The target is the bacterial general secretion pathway protein GspF.

Target sequence: MSLRRARSVDEYVEWVRQAVFEVDDLRDCLEYESEDLATFPAFLDPLEAGIKAIYTAMKDGSYAFGREDLPFMDLAGKYAEEIPFHTLLKQINETHRRGIDVGGDDA

Starting nanobody, numbered sequentially along the chain: EVQLVESGGGVVQPGGSLRLSCVASRIDIGDDMMAWYRQTPGNQRDWLATILDPDAKYYADSVKGRFTVSRDNAKNTVYLQMNSLRPEDTALYYCRDDDDEYWGQGTLVTVSS

Predicted starting complex, target first:
């Protein structure tokens, strides 16, 4: 029982907004730790783009739930040890695939 | 010595197409995440596309729908198919191997009429 789904649309949007904050924070932390500013972890650009695309879609009303993993999930899985918020991403993805947790009939 | 060598750049008219190649030597790119970037003079490199595996490809908004990244691990090669090219795509194009953080020397693409 390690993954849960968002229990409301408001919570779901807040989880995605938090993921945007976390990826920006991760970039800031990695830039601070790098004395050679010419290099960044290569996963960071596509991860950031993928998370922000979902949030943008939520804000402009084009977001839709689906049956497939969100595009960034293969990336998030491979680099989970370098992504402090990877559990948040997994829970966003579970909500994406299974919808909002309205209780009672979740199995 | 580890090398990534880009090729396939050249001069093309707007609306045209080019296919870039990136051949790796002295490393096996295997399951490495591979990426394409581009750079214009005086600017930082812009991320364009990343491939983790054939079913995990990622694109910057500026190239989505026009560029396709692919790989052939048997040839130790990554490709960038660029379609519907625009003057703003003029740049030096680089490939990158994530795990070893190596960059190639770049291949120049010029889009002009």
């Amino acid at each position: 029982m390690s993954l849960r789904r968002a229990r409301s649309v408001d919570e779901y949007v807040e989880w995605v907004r938090q993921a945007v904050f976390e990826v920006d924070d991760l970039r800031d932390c990695l830039e601070y730790e790098s004395e050679d500013l010419a290099t960044f972890p290569a996963f960071l650009d596509p991860l950031e783009a993928g998370i922000k695309a979902i949030y943008t879609a939520m804000k402009d009303g084009s977001y839709a739930f689906g049956r497939e993993d969100l595009p960034f999930m293969d990336l998030a899985g491979k680099y989970a040890e370098e992504i402090p918020f990877h559990t948040l991403l997994k829970q966003i993805n579970e909500t994406h695939r299974r919808g909002i947790d309205v209780g009672g009939d979740d199995a | 010595e580890v090398q990534l060598v880009e090729s396939g750049g050249g001069v093309v008219q707007p609306g045209g197409s080019l296919r870039l190649s990136c051949v790796a030597s002295r490393i096996d790119i295997g399951d490495d995440m591979m990426a394409w970037y581009r750079q214009t003079p005086g600017n930082q490199r812009d991320w364009l596309a990343t491939i983790l595996d054939p079913d995990a490809k990622y694109y910057a908004d500026s190239v989505k729908g026009r560029f396709t990244v692919s790989r052939d691990n048997a040839k130790n090669t990554v490709y960038l198919q660029m379609n519907s090219l625009r003057p703003e795509d003029t740049a030096l194009y680089y490939c990158r191997d994530d795990d070893d953080e190596y960059w190639g020397q770049g291949t120049l693409v010029t889009v002009s009429s």

All structures and outcomes here come from computer prediction, and none has been measured in an experiment.

The first mutant, D32F/T50Y/Y58F/D99S, underperforms the starting design by a wide margin in silico. In the starting binder, CDR2 residues Thr50 and Tyr58 both rest on target Pro46, and Tyr58 also reaches target Leu75. Asp32 in CDR1 and Asp99 in CDR3 only graze the surface. The mutant cannot be placed reliably, so there are no new contacts to read. A tyrosine may be too bulky for the space Thr50 occupies, but the four changes can't be separated.

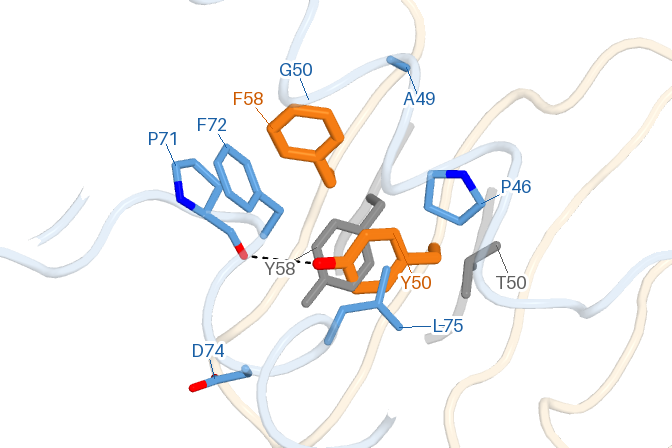
Y58F and T50Y near target Pro46 and Leu75, with old side chains in gray, new ones in orange and target residues in blue. Throughout, dashed lines are the polar contacts of just the one model drawn; a bond that most other predictions lack is treated as absent in the text.

D31Y/L52Y/D99V/E101D comes out far behind the start in the prediction. Binder Asp31, in CDR1, originally makes a backbone hydrogen bond to target Lys78, while Leu52, in CDR2, lies against target Asp74 and Lys78. The two CDR3 positions are peripheral. Two new aromatic rings might crowd the lysine, though without a trustworthy model of this complex that is a guess.

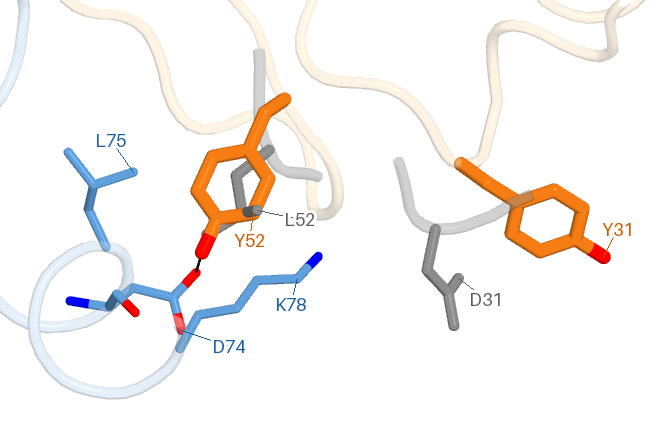
L52Y and D31Y beside target Asp74, Leu75 and Lys78.

With M33L/D98E, the binder underperforms the start in silico. In CDR1, Leu33 keeps the methionine's contacts with target Ala42, Leu75 and Tyr79 but loses Phe43. In CDR3, Glu98 still touches target Ala42 but lacks the aspartate's hydrogen bond to Tyr79. Elsewhere, framework Tyr37 loses its hydrogen bond to target Asp45, and binder Arg96 lets go of target Ala42 and the Phe40 backbone. Even conservative changes can disturb contacts beyond their own positions.

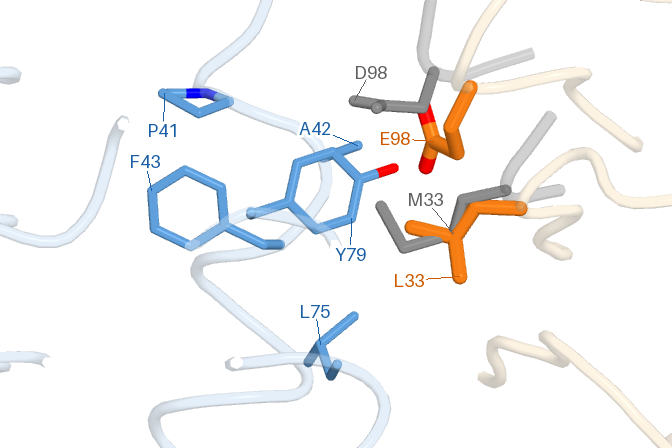
M33L and D98E with target Ala42, Phe43, Leu75 and Tyr79.

Y58F/D98P finishes about level with the start. Without the hydroxyl, binder Phe58 adds target Pro71 and Phe72 to its contacts with Pro46 and Leu75. Binder Pro98 stays on target Ala42 but cannot hydrogen bond to Tyr79, and the bond from binder Tyr37 to target Asp45 also goes. Extra packing may be offsetting the lost polar contacts. The mutant is not carried forward.

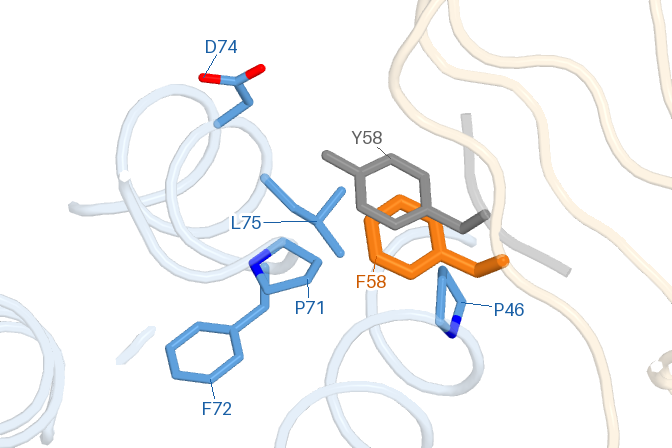
Y58F among target Pro46, Pro71, Phe72 and Leu75.

The single change L52I comes out behind the start in the prediction. This CDR2 side chain leaves target Asp74 and Lys78 and touches Leu75 instead. Isoleucine is just as large as leucine but branches closer to the backbone, so shape seems to matter here as well as hydrophobicity.

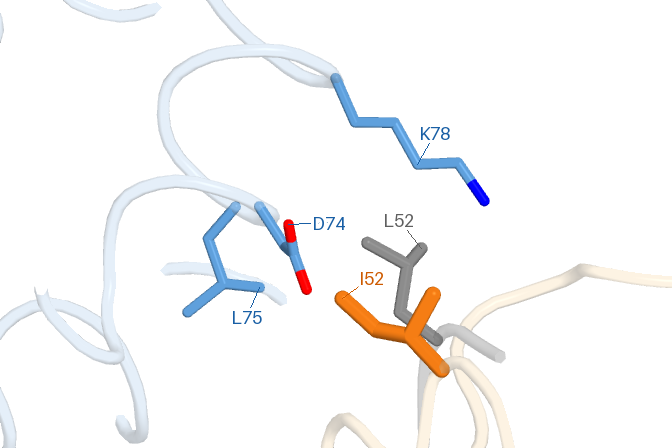
L52I next to target Asp74, Leu75 and Lys78.

M33L on its own outperforms the start in silico and becomes the best design so far. Binder Leu33 sits against target Ala42, Phe43 and Tyr79, giving up the methionine's contact with Leu75. The contacts don't explain the gain, although a less flexible hydrophobic side chain may suit this nonpolar patch. The comparison also points to D98E as the liability in M33L/D98E.

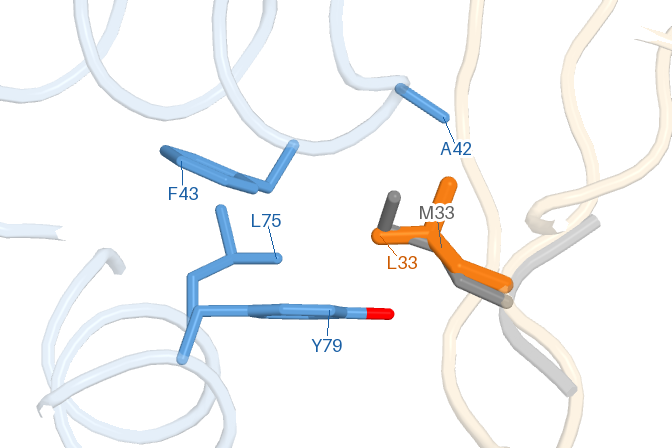
M33L against target Ala42, Phe43, Leu75 and Tyr79.

Adding Y58V leaves the binder far behind the best design so far in the prediction. In the M33L background, binder Tyr58 covers target Pro46 and Leu75 and hydrogen bonds to the Pro71 backbone. Valine touches both prolines but loses the hydrogen bond and Leu75, which binder Leu52 now contacts. A short, branched side chain probably cannot span this surface the way a ring does.

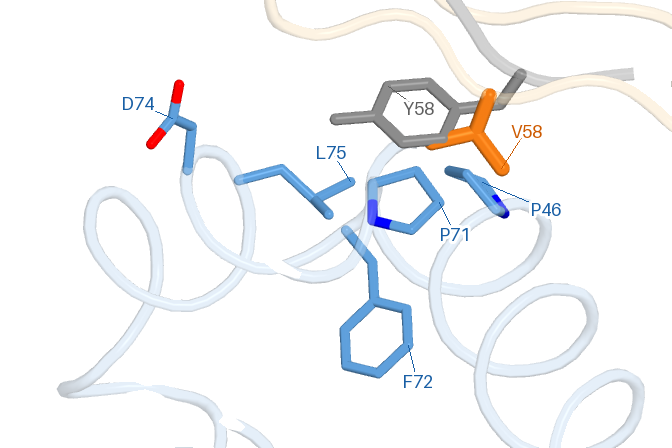
Y58V with target Pro46, Pro71 and Leu75.

Y58F/D98E comes out ahead in the prediction, making M33L/Y58F/D98E the best design so far. Binder Phe58 trades the tyrosine's hydrogen bond for a broad nonpolar seat on target Pro46, Gly50, Pro71, Phe72 and Leu75. Binder Glu98 drops the hydrogen bond to target Tyr79 and rests on Ala42. The nanobody shifts, and its Asp99 now forms a salt bridge with target Lys78 and a hydrogen bond to Tyr79. In exchange, binder Asp31 and Tyr37 lose their hydrogen bonds, and Leu33 leaves target Phe43.

This mutant differs from the underperforming M33L/D98E only by Y58F, so the phenylalanine earns the credit in that background. Whether Glu98 helps or is merely tolerated remains open.

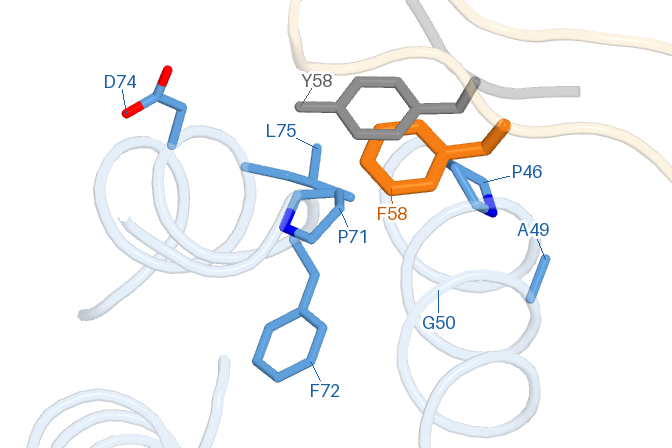
Y58F surrounded by target Pro46, Gly50, Pro71, Phe72 and Leu75.

D31L/L33Y/D55E/F58Y heavily underperforms that design in silico. Binder Asp31 and Asp55 (in CDR2) sit at the fringe, whereas Leu33 and Phe58 cover nonpolar patches that share target Leu75. No dependable binding mode emerges. Putting larger, more polar tyrosines on both patches could be the problem, but no change is isolated.

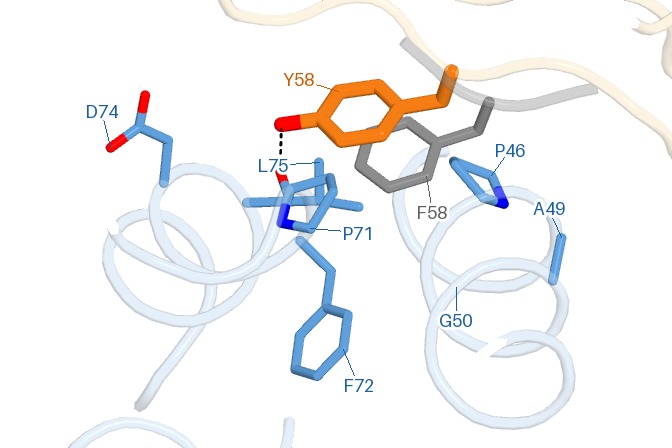
F58Y near target Pro46, Gly50, Pro71 and Phe72.

For L33E/D55S/F58I/E98D, the prediction is far behind the best design so far. Glu33 puts a charge where the binder's leucine meets target Ala42, Leu75 and Tyr79, and Ile58 removes the aromatic ring. Both seem costlier than changing the peripheral Asp55 or shortening Glu98 beside target Ala42, but the modelled complex is too uncertain to confirm that.

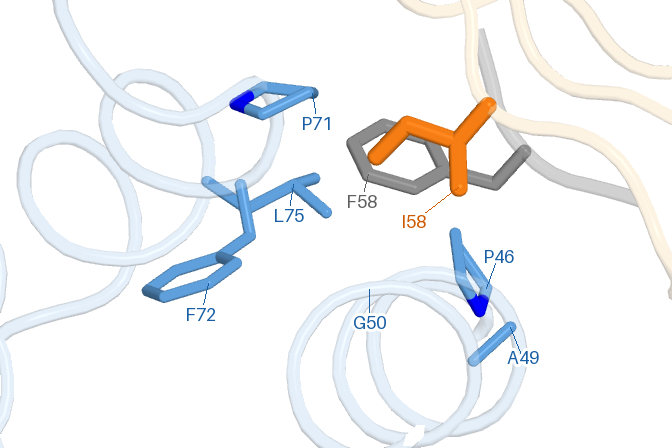
F58I with target Pro46, Pro71, Phe72 and Leu75.

L52F/D55L/A56P/Y59T, all in CDR2, underperforms the best design so far by a large margin in silico. Binder Phe52 keeps target Asp74 but exchanges Lys78 for Leu75. At the formerly marginal positions, Leu55 lands on target Pro46, Pro71 and Phe72, Pro56 meets target Ala49, and Thr59 makes no lasting contact.

The binder moves, gaining bonds from its Asp31 and Asp32 to target Lys78, while its Leu33 swaps target Leu75 for Phe43. Framework Trp47 comes off target Asp45 and Pro46. The new contacts apparently do not make up for disturbing the existing arrangement.

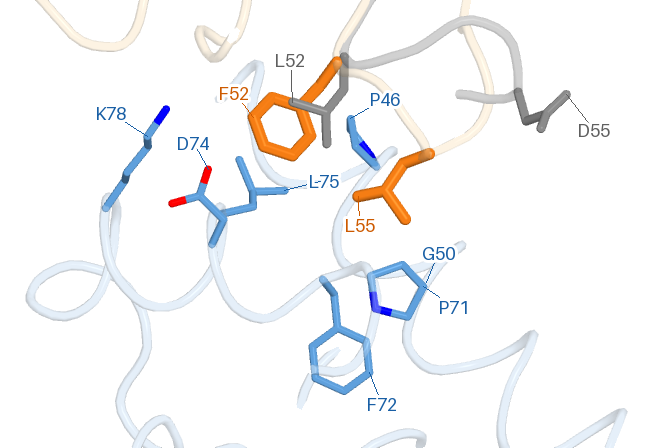
L52F and D55L near target Pro46, Pro71, Asp74 and Leu75, with the old binder laid onto the new pose.

T50M alone puts the mutant far behind in the prediction. Binder Thr50 sits against target Pro46, as do Trp47 and Phe58, and with methionine the nanobody finds no convincing placement. Room for only a small side chain would explain this, and would also fit the earlier mutant containing T50Y.

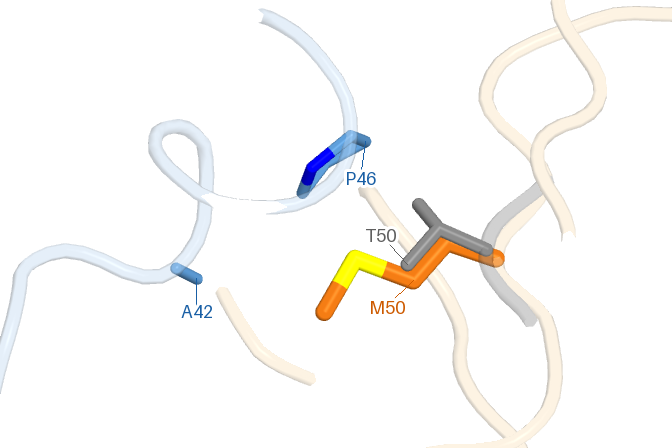
T50M beside target Ala42 and Pro46.

In silico, L33I/L52F/F58L/D99N greatly underperforms the best design so far. It reshapes the binder's hydrophobic side chains at 33, 52 and 58 and removes the charge that lets Asp99 pair with target Lys78. Any of these could matter, and there is no reliable structure to tell them apart.

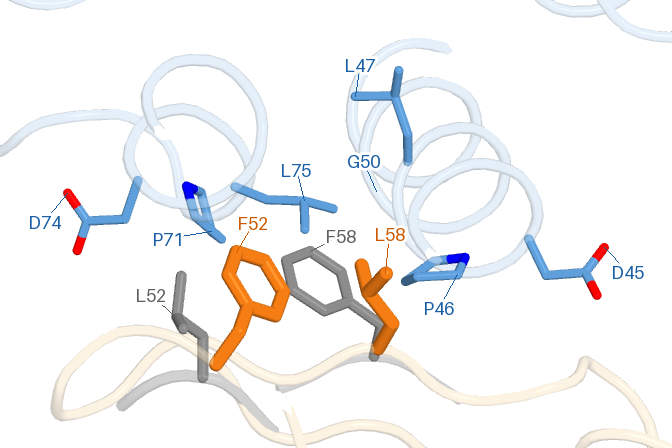
F58L and L52F near target Pro46, Pro71, Asp74 and Leu75, with the mutant laid onto the earlier design's pose.

L52T/A56V/F58Y/D99E comes out a long way behind in the prediction. Binder Thr52 offers less surface than leucine for target Asp74 and Lys78, Val56 adds bulk near target Pro71, and Tyr58 restores the hydroxyl. Glu99 keeps its charge but lengthens the side chain that bonds to target Lys78 and Tyr79. The mutant's placement is uncertain, so these are only candidate causes.

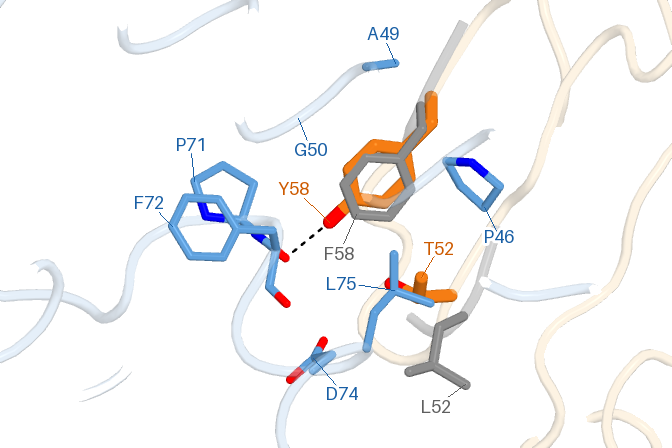
F58Y and L52T with target Pro46, Pro71, Asp74 and Leu75.

D31N/D55R/A56S/K57I outperforms the best design so far in silico, and all four changes are carried forward. Binder Asp55 and Ala56 only brush target Pro71. In their place, Arg55 lies against target Glu68 and forms a salt bridge with it, while Ser56 hydrogen bonds to the target's Pro71 backbone. Binder Asn31 loses a glancing contact with target Lys78, and position 57 has no steady contact before or after. A long cation and a small hydroxyl suit an acidic edge with accessible backbone, so they are the likeliest contributors, though neither is tested alone.

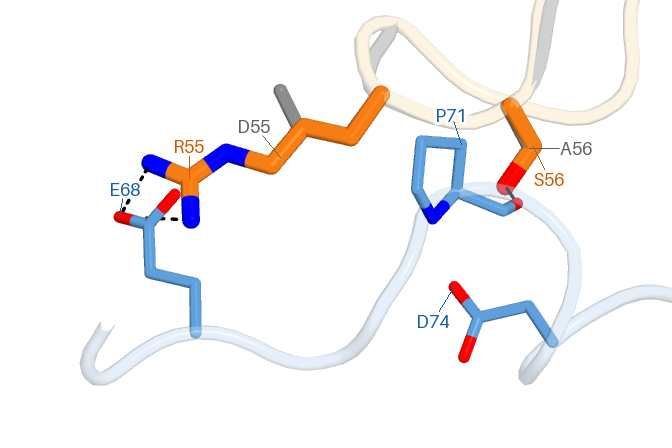
D55R and A56S beside target Glu68, Pro71 and Asp74.

Against this design, L33I/L52W/F58N/E98L falls far behind in the prediction. Asn58 replaces the binder's broadly packed ring with a small polar group, and Trp52 adds considerable bulk by target Asp74 and Lys78. The side chains facing target Leu75 and Tyr79 (position 33) and Ala42 (position 98) change too. No credible complex results, so the loss can't be assigned to one change.

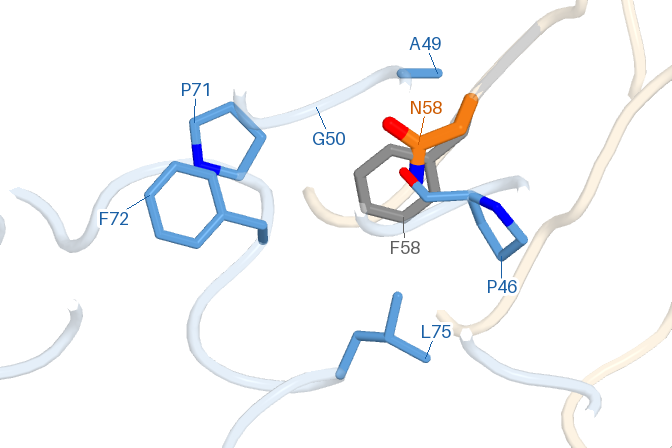
F58N near target Pro46, Pro71, Phe72 and Leu75, with the mutant laid onto the earlier design's pose.

D53S is roughly on par with the best design so far and is not kept. Binder Asp53, in CDR2, sits close to the similarly charged target Asp74. Serine removes that pairing and hardly reaches the target, while binder Leu52 picks up target Leu75. The apparent repulsion probably costs little.

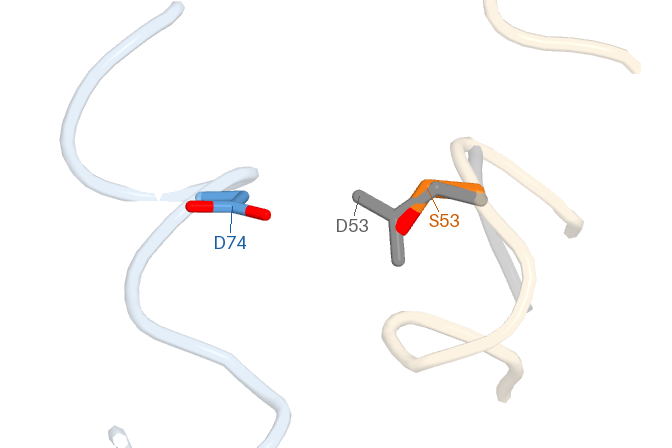
D53S next to target Asp74.

The best design overall is D31N/M33L/D55R/A56S/K57I/Y58F/D98E, which comes out far ahead of the start and has a confidently predicted interface.

Final sequence: EVQLVESGGGVVQPGGSLRLSCVASRIDIGNDLMAWYRQTPGNQRDWLATILDPRSIFYADSVKGRFTVSRDNAKNTVYLQMNSLRPEDTALYYCRDEDDEYWGQGTLVTVSS

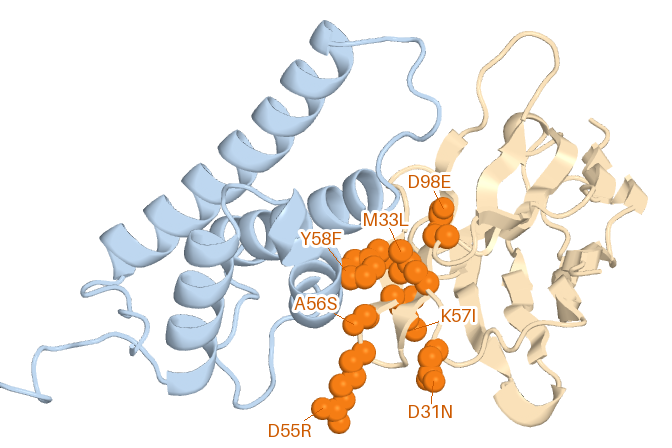
The final complex, with the target in pale blue, the binder in pale orange and side chains that differ from the start as orange spheres.

Against GspF, the predictions favor a closely fitted nonpolar core. They prefer phenylalanine at binder position 58, spanning target Pro46, Gly50, Pro71, Phe72 and Leu75, with the small Thr50 and framework Trp47 also meeting target Pro46. Leucine is favored at binder 33, against target Leu75 and Tyr79, and at binder 52, against target Asp74 and Lys78.

Around that core, they favor matched polar partners, although these arrive only in combined changes: binder Arg55 with target Glu68, Ser56 with the target's Pro71 backbone, and Asp99 with target Lys78. Binder Glu98, on target Ala42, is acceptable alongside Phe58 but unfavorable with Tyr58, and position 53 accepts aspartate or serine.

The clearest things to avoid are methionine at binder position 50, isoleucine at 52 and valine at 58. Mutants with aromatics at 50 or 52, tyrosine or glutamate at 33, or other nonaromatic residues at 58 also fare poorly in the predictions, though always together with other changes.